The target is an 8-oxo-dGTP diphosphatase from Bacillota: MKKIKVVCGVLVQDEKVLIAQRATGDSIGKFEFPGGKVEIGESNEEALIREFKEELDIDLISVIFLEKSVDHQAGKEIELYCFLCFADQKPEKCIVHSQLVWTTPEHIYDYDFFESDRGLVQKLMEVWPCMKKPMKSKF

The starting design is a minibinder of 63 residues: MTRDEKSLVGFARQYRILAYLIKESDGEGRRTNLREFDELLRRFPKDSRELKRRMRETGEPLQ

Backbone model:
């Protein structure tokens, strides 16, 4: 049984999240959270940091594990590890994607986003109020 | 907003998310986020002390 580990990251800035449109491959045109396969000798976090530098040219400051999903197909097990991600830099150029879009979790499926990621988006929506809870109302 | 206020807001957001996910998870995910939580507190001790002070004043739980 072949196991494949994949990481993805939900980059959070200014109360929005980044989604990116695939520019190549079988799923060209689909939107996704950026990420990629974990390479030999890497941790999930190291892979995520590397993928964000390669694909978006940003240096992640911190990551928070959000959700793991596992998909089984004949001869394969695909483990997807999704993280919330934070950075001071804003991605400005498409390096490997055709489009970068900032949106809110409620509007992710206004774009042609992978249906298989609905569980991840539901988990994101579950935690989203923690990000919107105002510190300012009590300080 | 000053730099110190921006730092505290960002810290508080991550603190609340980590606290929530740690409470709602077990196994590998919980261990990862406990490690991230300890790292957050260690890297930003000024913000940690200030947030704890403000949370005590408002009655909001620290964890």
């Amino acid at each position: 049984m072949k196991k494949i580990k994949v990481v993805c990251g939900v980059l959070v800035q200014d109360e929005k999240v980044l989604i990116a449109q695939r520019a190549t491959g079988d799923s060209i045109g689909k939107f996704e959270f950026p990420g990629g396969k974990v390479e030999i000798g890497e941790s999930n976090e190291e892979a995520l940091i590397r993928e964000f530098k390669e694909e978006l040219d940003i240096d992640l400051i911190s990551v928070i594990f959000l959700e793991k999903s596992v998909d089984h197909q004949a001869g394969k097990e695909i483990e997807l590890y999704c993280f919330l991600c934070f950075a001071d830099q804003k991605p400005e150029k498409c390096i490997v994607h055709s489009q970068l879009v900032w949106t809110t979790p409620e509007h992710i499926y206004d774009y042609d986003f992978f249906e298989s990621d609905r569980g991840l988006v539901q988990k994101l929506m579950e935690v989203w109020p923690c990000m919107k809870k105002p510190m300012k109302s009590k300080f | 907003m000053t730099r110190d206020e921006k730092s505290l807001v960002g810290f508080a957001r991550q603190y609340r998310i980590l606290a929530y996910l740690i409470k709602e998870s077990d196994g590998e995910g919980r261990r990862t986020n406990l490690r991230e939580f300890d790292e957050l507190l260690r890297r930003f001790p000024k913000d940690s002390r200030e947030l704890k002070r403000r949370m005590r004043e408002t009655g909001e739980p620290l964890q």

The site on the target combines strand residues, including Ser62, Ile64, Phe65, Leu66 and Phe86, with a helix bearing Val127 and Met131 and the loop that follows it. Binder helix 1 lies across this largely hydrophobic surface, helix 2 runs along target residues 61 to 65, and helix 3 reaches target Met135 in the loop. All structures and binding effects described here come from computation rather than experiment. Each step alters the current lead, the best design so far, and is compared with it.

## Step 1: I17W + E28L

The pair I17W + E28L is predicted to be tolerated, and the starting design remains the current lead. In helix 1, Ile17 rests against target Ile64, Leu84 and Met131. Tryptophan reaches a wider hydrophobic patch and hydrogen bonds to the backbone of target Val127, while Leu28 in helix 2 settles against target Tyr81. These extra contacts bring no net gain.

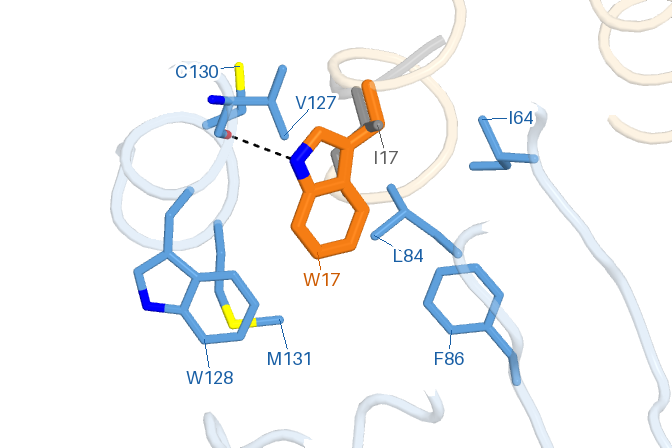
I17W, with the old side chain gray, the new one orange and target residues blue, including Leu84, Val127 and Met131. Throughout, dashed lines are the polar contacts of just the one model drawn; the description keeps to bonds found in a majority of the models.

## Step 2: G29I + N33E

With G29I + N33E, both in helix 2, predicted binding is weaker. Binder Asn33 lies against target Phe65 and hydrogen bonds to its backbone, while Gly29 only grazes that residue. The variant cannot be placed reliably. Glutamate lacks the amide's hydrogen bond donor and isoleucine may crowd the strand, so either could be responsible.

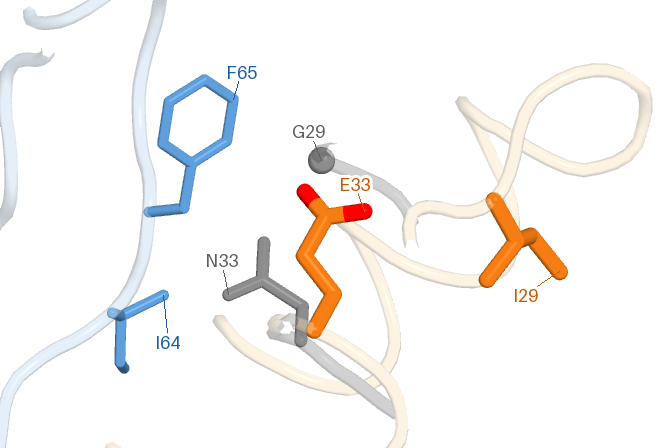
G29I + N33E near target Ile64 and Phe65, with the variant superimposed on the earlier pose.

## Step 3: I17A

I17A is predicted to stabilize the complex greatly, and the variant becomes the current lead. Alanine gives up target Ile64 and Leu84, keeping only Met131, and binder Arg13 gains a salt bridge to target Glu15. A small side chain probably lets helix 1 seat better than either isoleucine or tryptophan allows.

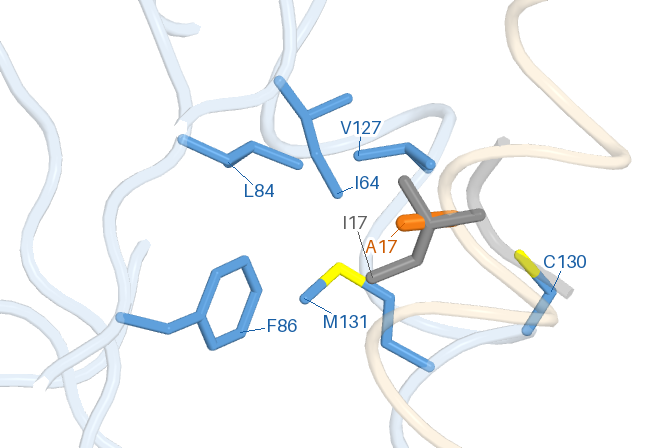
I17A among target Ile64, Leu84 and Met131.

## Step 4: L21D

Predicted binding is much weaker with L21D. Leu21, in helix 1, sits against target Leu66 and Val127, and no dependable pose emerges for the aspartate variant. The likely cost is stripping water from a carboxylate that these hydrocarbon neighbors cannot hydrogen bond to.

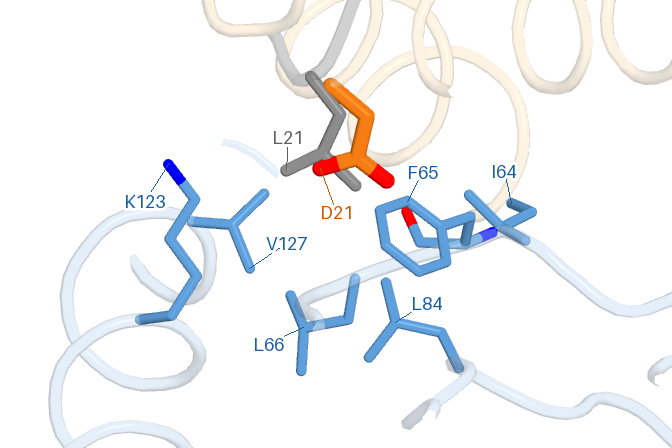
L21D near target Leu66 and Val127, with the variant overlaid on the earlier pose.

## Step 5: G10R + E36L

Together, G10R + E36L are predicted to be advantageous, and both join I17A in the current lead. In helix 1, Gly10 has no lasting partner, whereas arginine lies against target Phe86 and forms a salt bridge with Asp88. In helix 2, Glu36 only brushes target Ser62 and Val63, whereas leucine makes a hydrophobic contact with Ile64. Binder Arg54 also picks up target Met135. Both substitutions suit their surroundings, and their contributions cannot be separated.

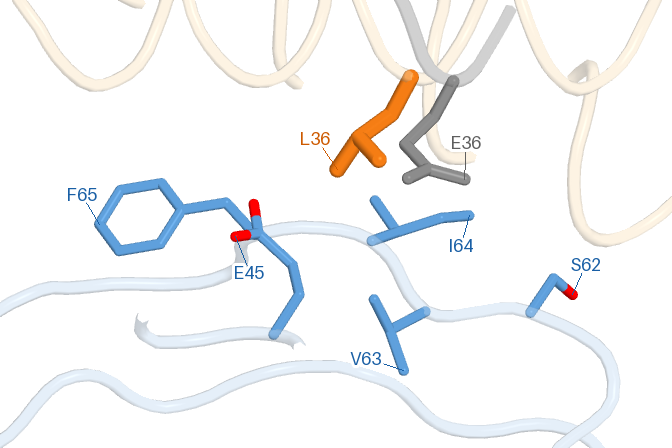
E36L beside target Ser62, Val63 and Ile64.

## Step 6: Q14F

Q14F is predicted to be highly damaging. Gln14, in helix 1, hydrogen bonds to target Ser62 while resting on Ile64 and Phe86. Phenylalanine touches target Ser62 and Phe86 but loses the hydrogen bond and the Ile64 contact, and binder Arg10 no longer lies on target Phe86. The position appears to need a polar tip despite its hydrophobic neighbors.

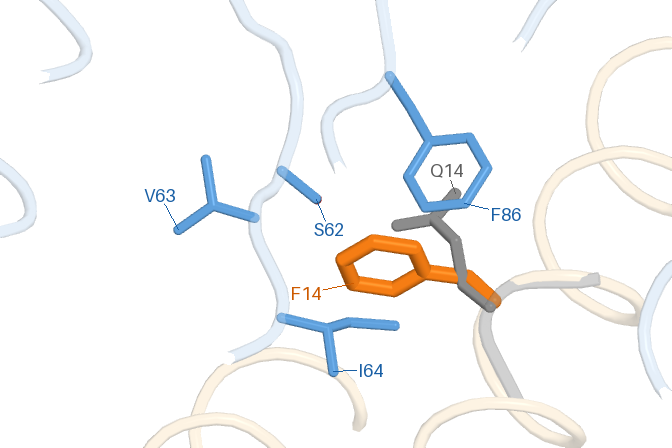
Q14F with target Ser62, Ile64 and Phe86.

## Step 7: L21M + R43P

The combination L21M + R43P is predicted to destabilize the complex severely. Methionine keeps leucine's partners and adds target Lys123, but proline removes the hydrogen bond from binder Arg43 to the backbone of target Ile61. The binder shifts, parting its Ala17 from target Met131 and its Leu51 from target Met135. Proline may also distort helix 2, although this step does not isolate its effect.

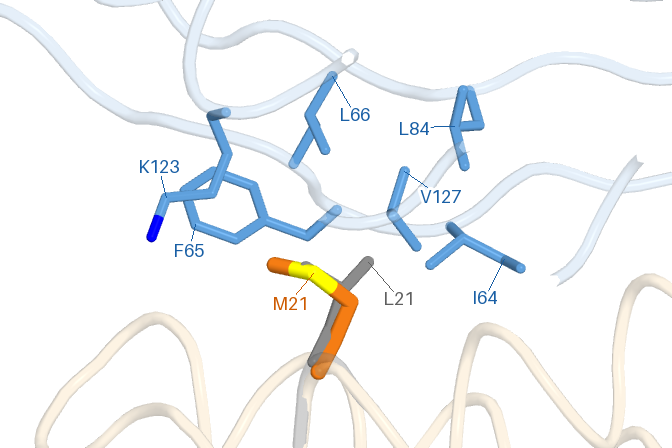
L21M among target Leu66, Lys123 and Val127.

## Step 8: E24R

E24R leaves predicted binding essentially unchanged and is not kept. In the current lead, this helix 1 glutamate has no persistent contact with the target, and arginine finds none either, which may explain why reversing the charge matters so little.

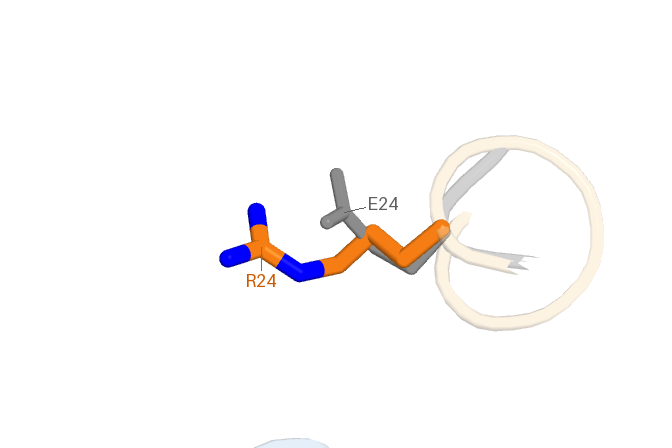
E24R, with no target residue near enough to draw.

## Step 9: Q14E + T58S

Predicted binding is weaker after Q14E + T58S. Glu14 retains glutamine's contacts, including the hydrogen bond to target Ser62, while Ser58 in helix 3 loses threonine's faint touch on target Lys136. Binder Arg10 and Ala17 also lose their packing on target Phe86 and Met131, respectively. A charge at position 14 may be costly beside hydrophobic residues, though T58S could contribute.

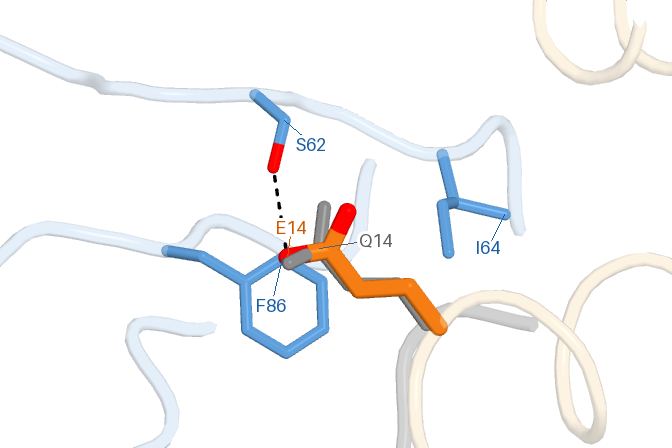
Q14E beside target Ser62, Ile64 and Phe86.

## Step 10: A19I

A19I is predicted to be tolerated, with no gain to carry forward. Although position 19 belongs to helix 1, neither alanine nor isoleucine engages the target steadily, so the added hydrophobic bulk appears to go unused.

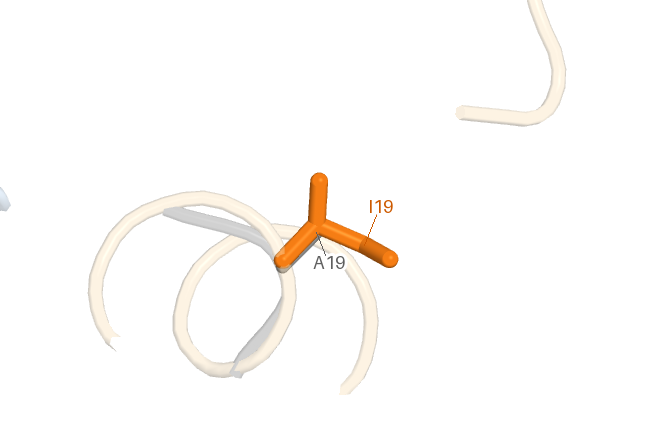
A19I, with no target residue within drawing range.

## Step 11: R10Y + Q14N

R10Y + Q14N makes predicted binding far weaker. Tyr10 trades arginine's contacts with target Phe86 and Asp88 for a hydrogen bond to Ser62. Binder Asn14 still meets target Ile64 and Phe86 but, one methylene shorter than glutamine, no longer bonds to Ser62. The tyrosine's new bond apparently cannot make up for the polar contacts lost at both positions.

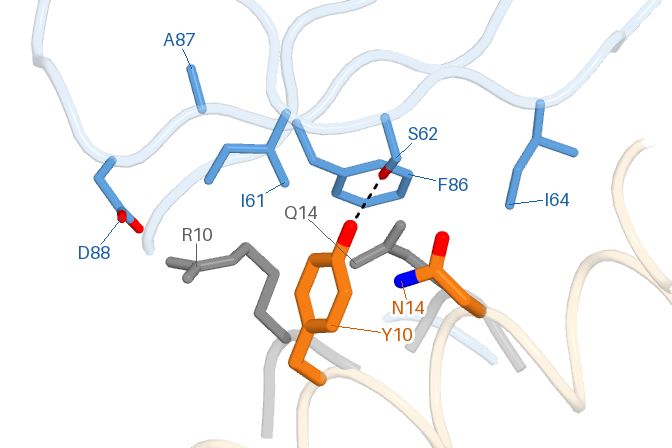
R10Y + Q14N with target Ser62, Ile64, Phe86 and Asp88.

## Step 12: A17Y + G59W

The substitutions A17Y + G59W are predicted to be very damaging. Where alanine touches only target Met131, tyrosine adds Ile64, Phe86, Cys130 and a backbone hydrogen bond. However, binder Arg10 and Gln14 both lose target Phe86, and binder Arg13 loses its salt bridge. Loop position 59 has no steady partner before or after. The ring at 17 plausibly displaces its neighbors, consistent with step 3, but replacing the flexible glycine may also matter.

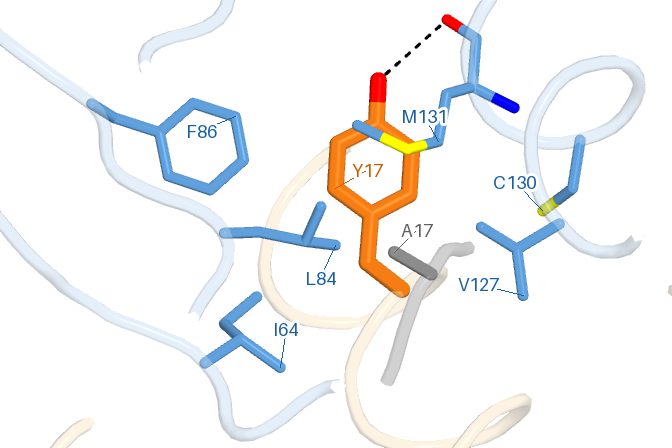
A17Y among target Ile64, Phe86, Cys130 and Met131.

## Step 13: R10Y + L36W

With R10Y + L36W, predicted binding is much weaker. Tyr10 stays on target Phe86 but cannot form the salt bridge to Asp88. Trp36 leaves target Ile64 for Ser62 and Val63, hydrogen bonding to the latter's backbone. Both Tyr10 variants fare poorly, which suggests that the salt bridge matters, but each carries a second substitution at the interface.

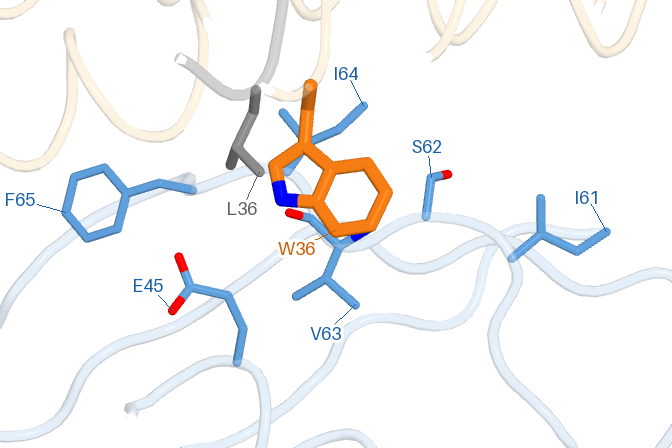
L36W beside target Ser62, Val63 and Ile64.

## Step 14: L21K + G59E

L21K + G59E is predicted to destabilize the complex. Lys21 preserves the contacts with target Leu66 and Val127 and adds a hydrogen bond to the Leu66 backbone. Binder Glu59, like glycine, has no regular partner, and binder Glu24 now lies near the like charge of target Glu126. Lysine's long hydrocarbon stem may imitate leucine better than aspartate can, while its charge probably still carries a cost. The share due to G59E is unknown.

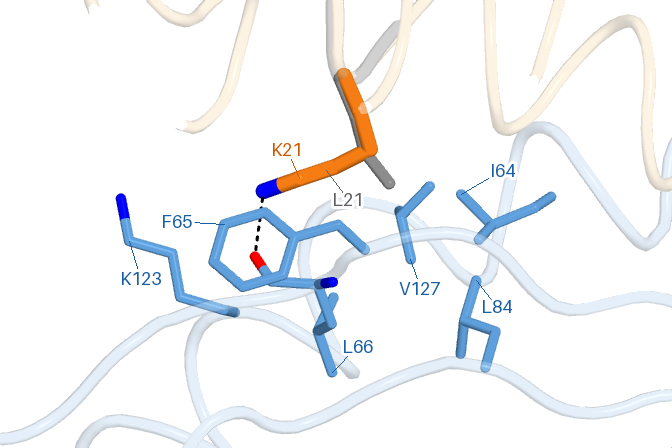
L21K with target Leu66 and Val127.

## Step 15: T58R

Predicted binding is about the same with T58R, so the current lead stands. Threonine skims target Lys136, and arginine extends this glancing contact to Pro134 and Ser137, while binder Arg54 loses target Met135. These peripheral changes seem to have little net effect.

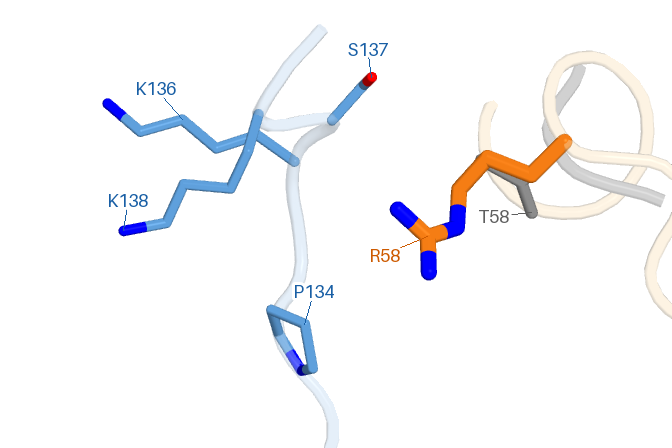
T58R near target Pro134, Lys136 and Ser137.

## Step 16: T58L + G59Y

T58L + G59Y is predicted to destabilize the complex greatly. Both new side chains press against target Pro134, where the old residues had little or no contact. The binder shifts, and despite new hydrogen bonds elsewhere, its Arg16 loses target Lys133 and its Arg10 loses target Phe86. A hydrophobic foothold at the rim may pull helix 1 from a better position.

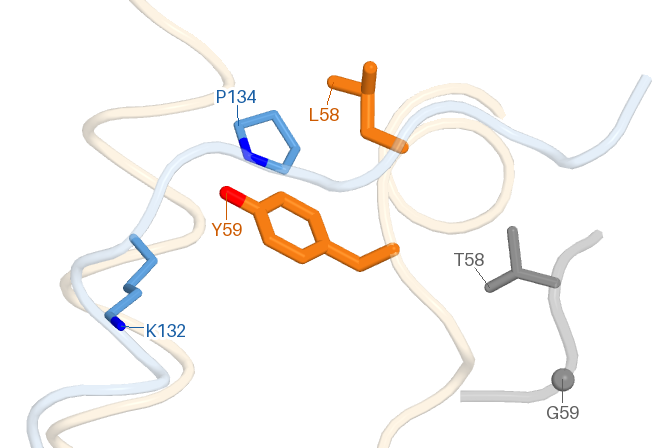
T58L + G59Y near target Lys132 and Pro134, with the old binder superimposed on the new pose.

## What the target wants

The best design comes from step 5 and carries G10R + I17A + E36L, with predicted binding far stronger than at the start: MTRDEKSLVRFARQYRALAYLIKESDGEGRRTNLRLFDELLRRFPKDSRELKRRMRETGEPLQ

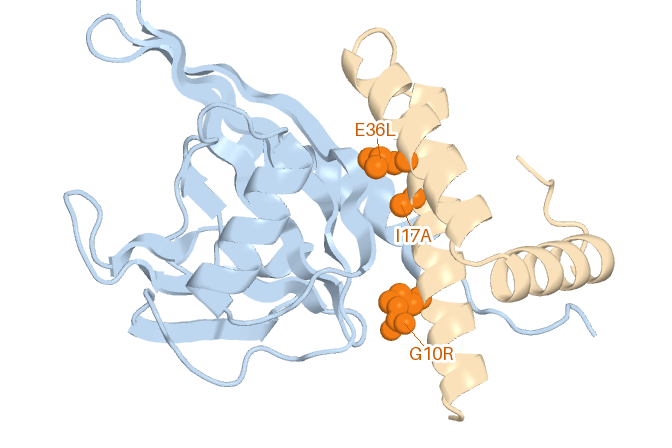
The final complex, with the target pale blue, the binder pale orange and side chains that differ from the start as orange spheres.

The predictions favor an interface carried by binder helix 1. Single substitutions give the clearest evidence: a small alanine at 17 against target Met131, glutamine at 14 to hydrogen bond with target Ser62, and hydrophobic leucine at 21 against target Leu66 and Val127. Paired substitutions support arginine at 10, reaching target Phe86 and Asp88, and leucine at 36 on target Ile64. They also favor keeping binder Asn33 and Arg43, which tie helix 2 to the backbone of the target strand.

The computed results argue against bulk at 17, charge at 21 and an aromatic ring at 14. Less directly, they disfavor a shorter or charged residue at 14, tryptophan at 36, proline at 43 and large hydrophobic residues at 58 and 59 together. Positions 19, 24 and 58 accept the single substitutions tried, without benefit. On this surface, preserving the fit of helix 1 appears to count for more than adding contacts.